# A nanobody against bacterial aspartate 1-decarboxylase

The surface this nanobody covered on bacterial aspartate 1-decarboxylase was built mostly from β-strands, along with the tip of the target's N-terminus. It offered aromatic rings, methionines and branched hydrophobic side chains, with charged residues among them. Every structure and binding outcome described here came from prediction, and none from measurement.

Target sequence: MKRMILKSLIHGAVVKEANIDYVGSITIDEELMEKSGLSENETVFVVDRSNGNRIYTYVIKGDRGSGMIAMNGAAAHRVKEGDVIDIMAFVLSEGQINPLAIEVNDSNGFLRNIDSDRL

Starting nanobody: QVQLQESGGGLVQAGGSLRLSCAASGSLSSINIMGWYRQAPGKQRELVAAILVTALIIYANSVKGRFTISRDNAANTVYLQMNSLKPEDTAVYYCNVFDLLGILEFADYWGQGTQVTVSS

Backbone model:
Amino acid sequence: MKRMILKSLIHGAVVKEANIDYVGSITIDEELMEKSGLSENETVFVVDRSNGNRIYTYVIKGDRGSGMIAMNGAAAHRVKEGDVIDIMAFVLSEGQINPLAIEVNDSNGFLRNIDSDRL
Amino acid sequence: QVQLQESGGGLVQAGGSLRLSCAASGSLSSINIMGWYRQAPGKQRELVAAILVTALIIYANSVKGRFTISRDNAANTVYLQMNSLKPEDTAVYYCNVFDLLGILEFADYWGQGTQVTVSS
């Protein structure tokens, strides 16, 4: 049976920019995308620790190594610059998978992988 | 606690139509995925359709173009319009809700199922 299984997690990211003038999306540093297994145009869920808001949006690629996390379009009304967020992706899978879960610092630098046992 | 109540199953001739409904009672979070699974005799339960919002819908290949999933958020209700039914669509149909409760916190709710039987 296929179920929604956590595939990707970026834990503790800081929103660097909020751009209302764009189509709704989230820009993510390409290095963080690779380490968490995210692809461009993938649907992600964002949980905002600073205000409790939950949104979904799609990923666009940001400059590698920049630490960029930007909320674009309507998402920028609900998740704002300076907020601390979690970014998650799910997949329909028939079996268990090991998610690519990462923790980042206050500059959105990669800190470590999070073992699935600790999730 | 969320409870799911399915309705709309039954017996129908091949080529006919049915509409399934599933109402969720209780509180759902602001982000949840509603869907339908089915289990035919001697087979494993399989995804039929899932909906987050109107722009984000998934269908099993075997039902594309024949089935339409929709939802009414005010009523916490998901629908499955099944057209051009075939004998191979005969199964128990289960409502499912995947609810995002918080950071790494999810709930997975299932209905009791409703029988759909398509006669040739």

Residues are numbered sequentially along each chain, rather than by an antibody scheme. In the starting model, the binder's CDR1 and CDR2 loops lay around target Phe45 and Tyr56, while CDR3 spread across the neighbouring strands. Binder framework residues Tyr37, Arg45 and Trp110 gathered around target Met1. A script chose the replacements, and each mutant was built from and compared with the incumbent, the best design up to that point.

1. Once Leu52→Tyr + Ile103→Val was introduced, the nanobody became a far weaker binder in the prediction. Binder Leu52, in CDR2, had rested against target Phe45 and Tyr56, while Ile103, in CDR3, had touched target Val47, Arg49 and Asp86. The mutant could not be placed reliably on the target, so there were no new contacts to inspect. Tyrosine may have been too bulky beside the target's rings, or valine too short at its site, but the pairing left the cause open. The starting design remained the incumbent.

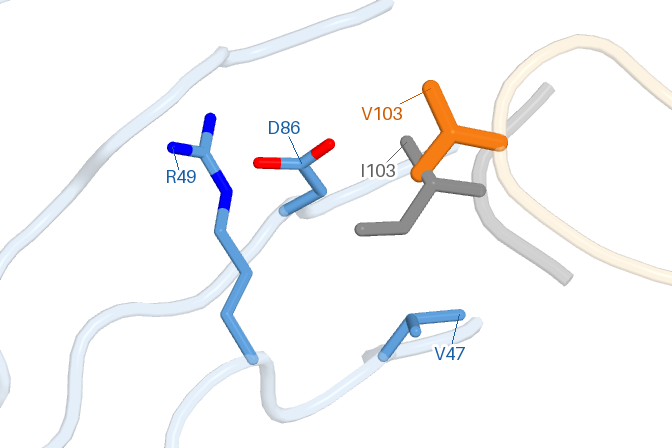
Ile103→Val laid onto the earlier design's pose near target Val47, Arg49 and Asp86, with the old side chain gray, the new one orange and target residues blue, as in all the close-ups. In every panel, a dashed line is a polar contact in that particular model; the text counts only contacts that most of the models share.

2. Our model estimated that Ile33→Thr sharply diminished binding. The CDR1 isoleucine had leaned on target Met4, and with threonine there the model found no convincing arrangement of the complex. Threonine keeps isoleucine's β-branching, but it is smaller and carries a hydroxyl. A methionine side chain offers little to repay the cost of taking a hydroxyl out of water, which suggested that this spot needed hydrophobic bulk. Ile33 stayed.

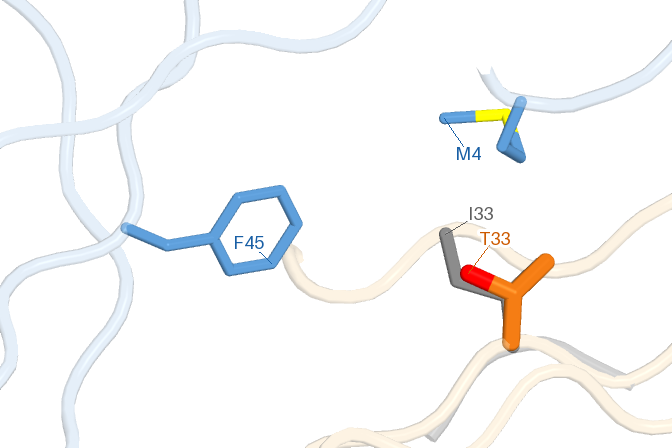
Ile33→Thr laid onto the earlier design's pose, with target Met4 and Phe45.

3. Phe98→Trp: a better binder, by prediction. In CDR3, the phenylalanine had sat against target Met4 and Phe90, and tryptophan kept both while also reaching target Phe45. Its broader indole ring plausibly filled the space among these hydrophobic side chains more completely. Elsewhere, binder Ile31 picked up target Tyr56 and binder Leu104 picked up target Leu6, although binder Phe106 lost touch with target Met88. This mutant became the incumbent, and Trp98 was carried forward.

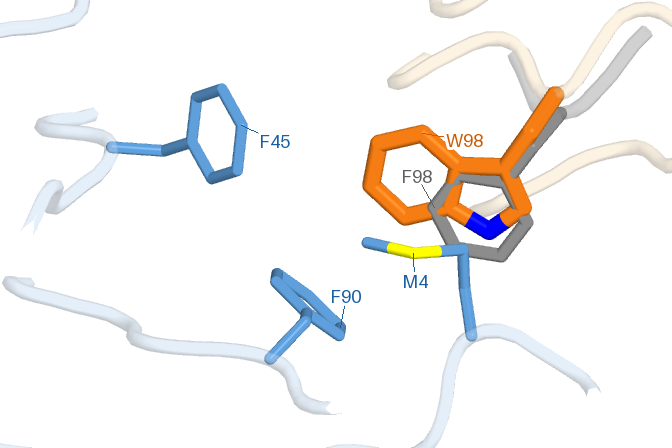
Phe98→Trp with target Met4, Phe45 and Phe90.

4. Against the incumbent, Leu100→Phe + Ile103→Val likely lost on binding. Binder Leu100, in CDR3, had lain against target Phe45 and made a backbone hydrogen bond to target Arg54. Phenylalanine spread over target Phe45, Val47, Arg54, Met88 and Phe90, but the hydrogen bond disappeared. Meanwhile, valine at 103 kept target Val47 and Asp86 and dropped Arg49. The ring may have nudged the loop backbone out of position, or the shorter valine may have been responsible. Either way, touching more of the target was not enough, and neither replacement was kept.

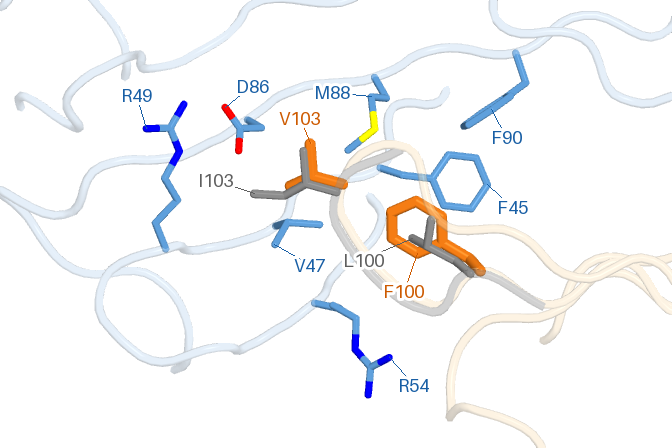
Leu100→Phe + Ile103→Val with target Phe45, Val47, Arg49, Arg54, Asp86, Met88 and Phe90.

5. Once Leu101→Glu was introduced, the nanobody was predicted to be a much weaker binder. This CDR3 residue formed a backbone hydrogen bond to target Arg54 both before and after, so the contacts did not explain the drop. A glutamate near an arginine can look attractive on paper, but no salt bridge appeared. One possibility was that the carboxylate lost some of its surrounding water without finding a partner. The leucine was retained.

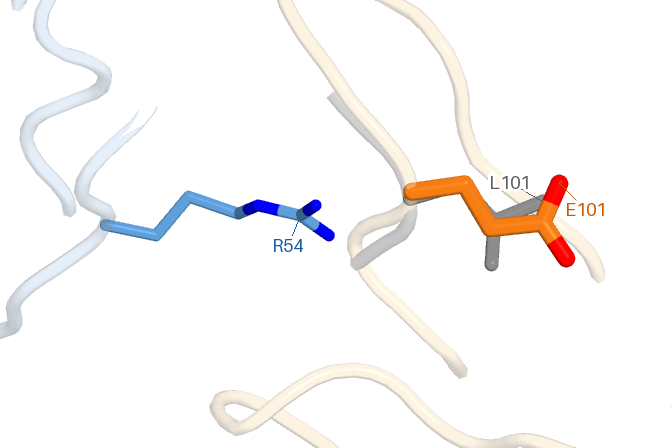
Leu101→Glu with target Arg54.

6. Our model estimated that Ile31→Met + Gly102→Glu greatly diminished binding. Binder Ile31, in CDR1, had nestled among target Phe45, Arg54, Ile55 and Tyr56, while Gly102, in CDR3, had only brushed target Val47, Arg54 and Met88. No dependable structure emerged for the mutant complex. Methionine traded a compact, branched side chain for a long, flexible one, and glutamate put bulk and charge where there had been no side chain. Either could have upset the fit, and both were discarded.

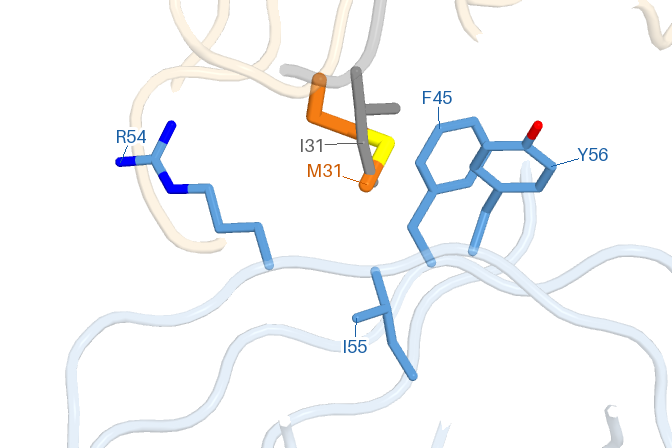
Ile31→Met with target Phe45, Arg54, Ile55 and Tyr56.

7. Ser30→Arg: a worse binder, according to the model. The CDR1 serine had made only glancing contact with target Arg54. The much longer arginine reached target Arg78 and lay against it, bringing two positive charges close together. Their repulsion probably outweighed whatever the extra contact offered, and Ser30 stayed in place.

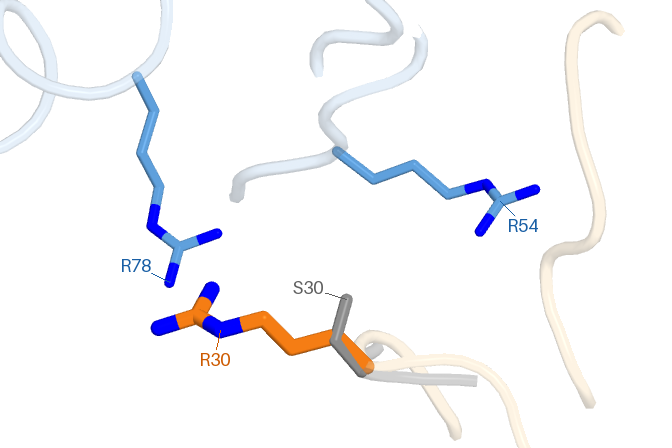
Ser30→Arg with target Arg54 and Arg78.

8. Against the incumbent, Leu52→Val + Gly102→Glu likely lost on binding by a wide margin. Where binder Leu52 had engaged target Phe45 and Tyr56, valine merely grazed Phe45. Glutamate at 102 just skimmed target Arg54 and formed no salt bridge. The effects spread: binder Ile31 lost target Tyr56, binder Leu100 lost target Phe45, and binder Ile103 exchanged target Val47 for Met88. Packing around the target's aromatic pair seemed to have loosened, although the blame could not be divided between the replacements. The incumbent stood.

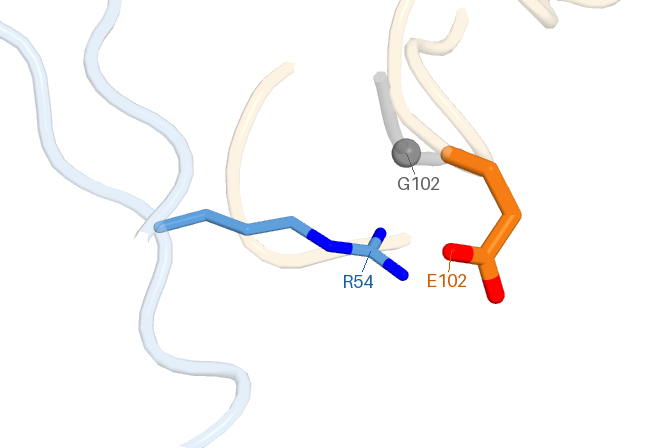
Gly102→Glu with target Arg54.

9. Once Leu100→Gly was introduced, the nanobody became a far weaker binder in the model, with no trustworthy placement on the target. Glycine removed the side chain that had covered target Phe45. It could in principle still make the backbone hydrogen bond to target Arg54, but its flexibility may have made that geometry harder to hold. Together with the earlier phenylalanine mutant, this suggested that leucine offered a useful middle size, and it was kept.

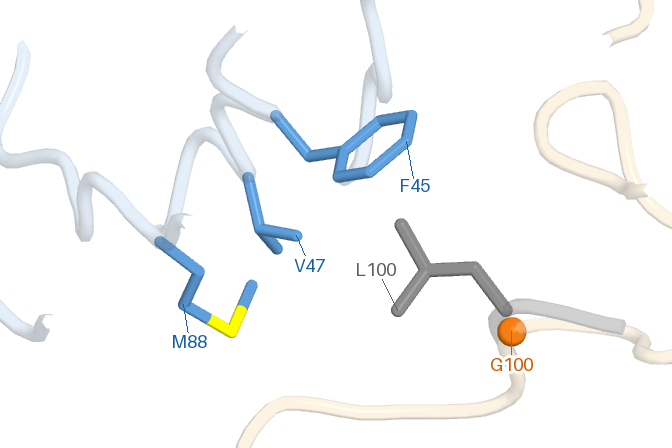
Leu100→Gly laid onto the earlier design's pose, with target Phe45, Val47 and Met88.

10. Our model estimated that Ile33→Val + Trp98→Thr severely diminished binding. Binder Ile33 and Trp98 had both pressed on target Met4, and the tryptophan had also bridged target Phe45 and Phe90. With both shrunk, the complex no longer took a well-defined form. Much of the hydrophobic cover for this patch was probably gone. That fitted the earlier results at both positions, though it did not show whether valine alone would be tolerated at 33. Neither replacement was adopted.

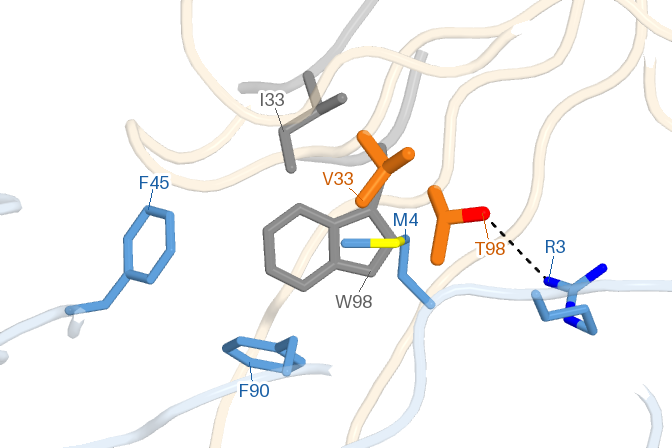
Ile33→Val + Trp98→Thr with target Arg3, Met4, Phe45 and Phe90.

11. Leu104→Ile: a worse binder, as computed. Both side chains at this CDR3 position touched target Leu6, Leu9 and Leu119, so the contacts gave no explanation. The two residues are isomers, but isoleucine branches nearer the backbone. That may have altered how snugly it sat among the target's leucines, or which shape the loop preferred. Leu104 remained.

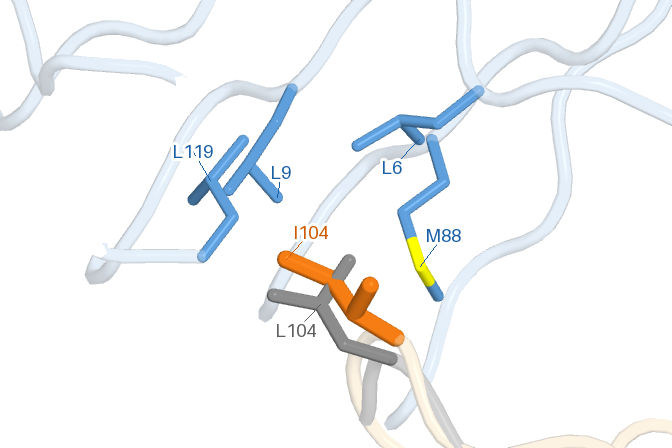
Leu104→Ile with target Leu6, Leu9, Met88 and Leu119.

12. Against the incumbent, Ile31→Leu + Gly102→Val likely lost heavily on binding. The model could not settle on a bound structure, leaving only the old contacts to reason from. Leucine moved the branch point of the binder side chain that had fitted among target Phe45, Arg54, Ile55 and Tyr56. Valine added bulk near target Val47 and Met88, and it cannot adopt many of the backbone angles open to glycine. Either might have mattered, and the incumbent was unchanged.

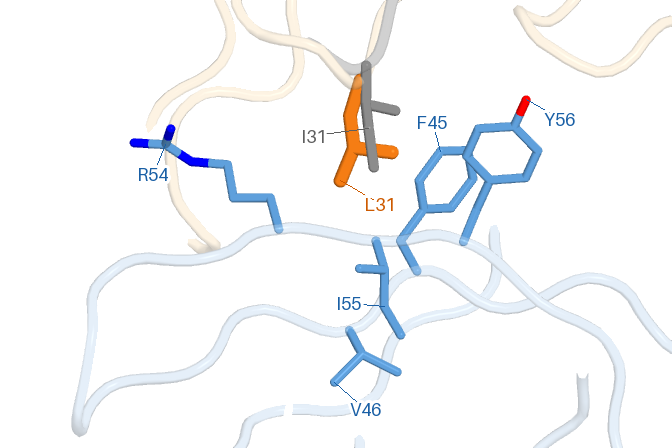
Ile31→Leu with target Phe45, Val46, Arg54, Ile55 and Tyr56.

13. Once Ile31→Trp + Leu104→Lys was introduced, the nanobody was expected to bind far more weakly. Again, no credible complex was obtained. Tryptophan may have overfilled the space that binder Ile31 had occupied beside target Phe45 and Tyr56. Lysine brought a charge to the position that had faced target Leu6, Leu9 and Leu119, none of which could balance it. Both were plausible liabilities, and both were dropped.

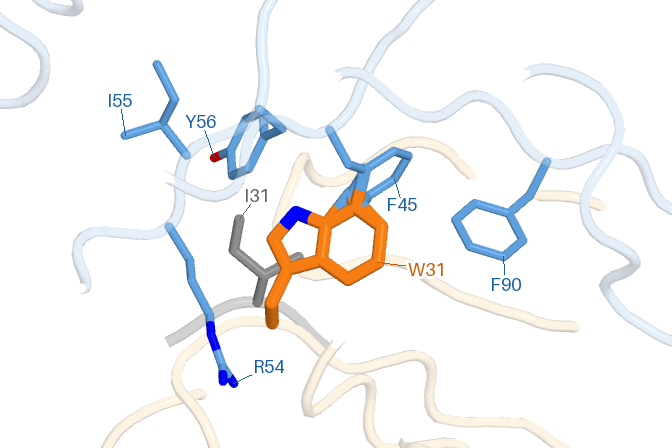
Ile31→Trp with target Phe45, Arg54, Ile55, Tyr56 and Phe90.

14. Our model estimated that Ser29→Lys + Leu52→Ile strongly diminished binding. Binder Ser29, in CDR1, had been at the fringe of target Arg54, and lysine placed a positive charge close to that arginine. Isoleucine at 52 held on to target Phe45 but lost Tyr56, as valine had. Charge repulsion and reduced aromatic contact could each have contributed, and neither replacement went forward.

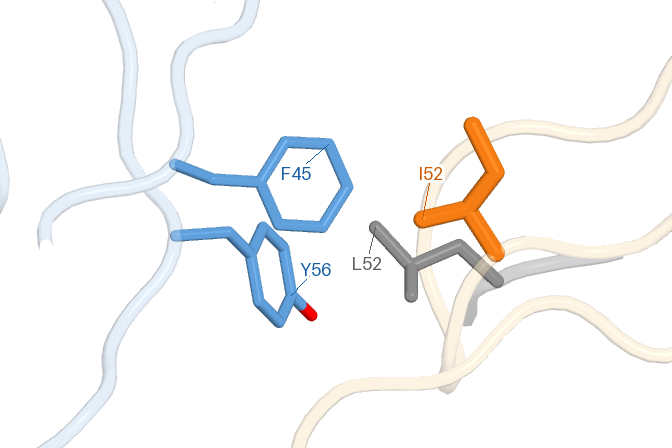
Leu52→Ile with target Phe45 and Tyr56.

15. Ile58→Val: a worse binder, in the prediction. This CDR2 position touched target Leu92 with either side chain, so no lost partner accounted for the result. Valine is one carbon shorter, and it may simply have made a thinner hydrophobic contact. Ile58 was kept.

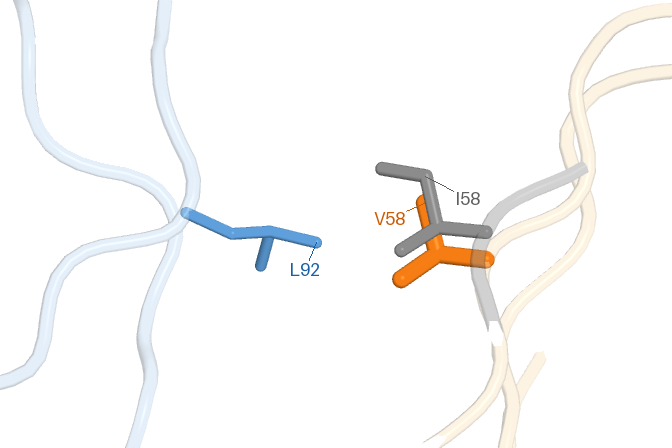
Ile58→Val with target Leu92.

16. Against the incumbent, Ile31→Val + Ile103→Phe likely won on binding. Valine at 31 kept target Phe45, Arg54 and Ile55 while giving up Tyr56. Phenylalanine at 103 left target Val47 and Arg49, kept Asp86, and reached Leu9 and His11. Binder Leu104 lost target Leu9, and binder Ser30 gained a hydrogen bond to the backbone of target Arg54. The smaller, still β-branched valine may have let CDR1 settle closer, while the new ring may have suited the leucine and histidine it faced. Neither replacement was tested alone, so the credit belonged to the pair, which was carried forward.

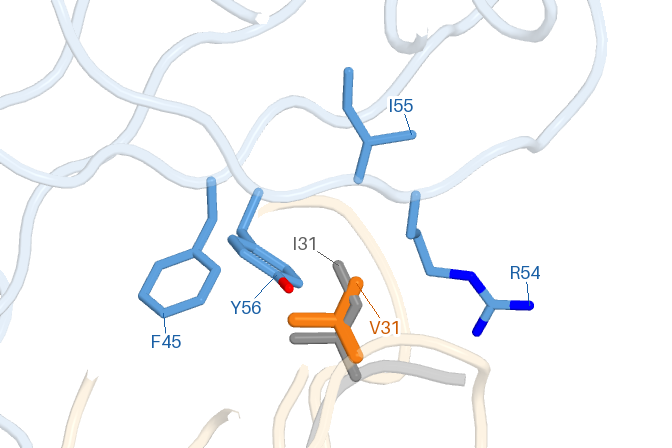
Ile31→Val with target Phe45, Arg54, Ile55 and Tyr56.

That last mutant was the best design overall, combining Ile31→Val + Phe98→Trp + Ile103→Phe. It was predicted to bind far better than the starting nanobody, although confidence in its modelled interface was only moderate.

Final nanobody: QVQLQESGGGLVQAGGSLRLSCAASGSLSSVNIMGWYRQAPGKQRELVAAILVTALIIYANSVKGRFTISRDNAANTVYLQMNSLKPEDTAVYYCNVWDLLGFLEFADYWGQGTQVTVSS

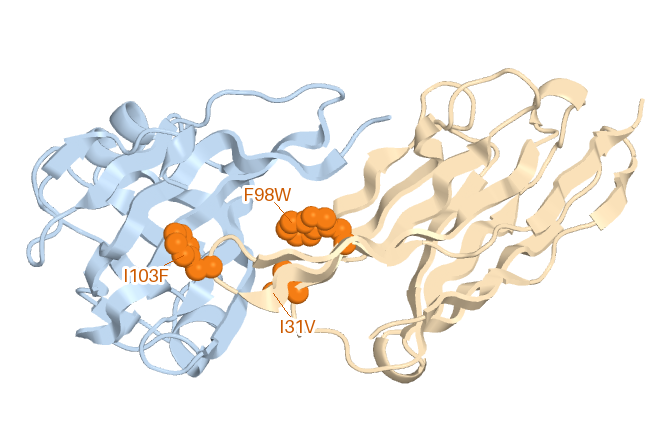
The whole final complex, with the target pale blue, the binder pale orange and the side chains that differ from the start shown as orange spheres.

For this target, the predictions favored close hydrophobic packing around its Met4, Phe45, Tyr56 and Phe90. The clearest preferences, each backed by a single replacement, were binder Trp98 spanning target Met4, Phe45 and Phe90, Ile33 on target Met4, and Leu100 on target Phe45. Single replacements also supported Leu101, Leu104 against the target's leucines, and Ile58 on target Leu92. Hydrogen bonds from the backbone of binder residues 100 and 101 to target Arg54 persisted in the final design, as did the untested framework contacts with target Met1 and Lys2.

Paired replacements gave softer guidance. They pointed to a compact, β-branched side chain at binder position 31, an aromatic ring at 103 facing target Leu9 and His11, leucine at 52 to reach both target Phe45 and Tyr56, and glycine at 102.

The predictions disfavored positive charge at binder position 30, near target Arg78, and possibly at 29, near target Arg54. Glutamate at 101 or 102 was no remedy, since it never formed a salt bridge to that arginine. Also best avoided, by these models, were smaller or more polar side chains at 33, 58, 98 and 100, and added bulk that came at the expense of a backbone hydrogen bond.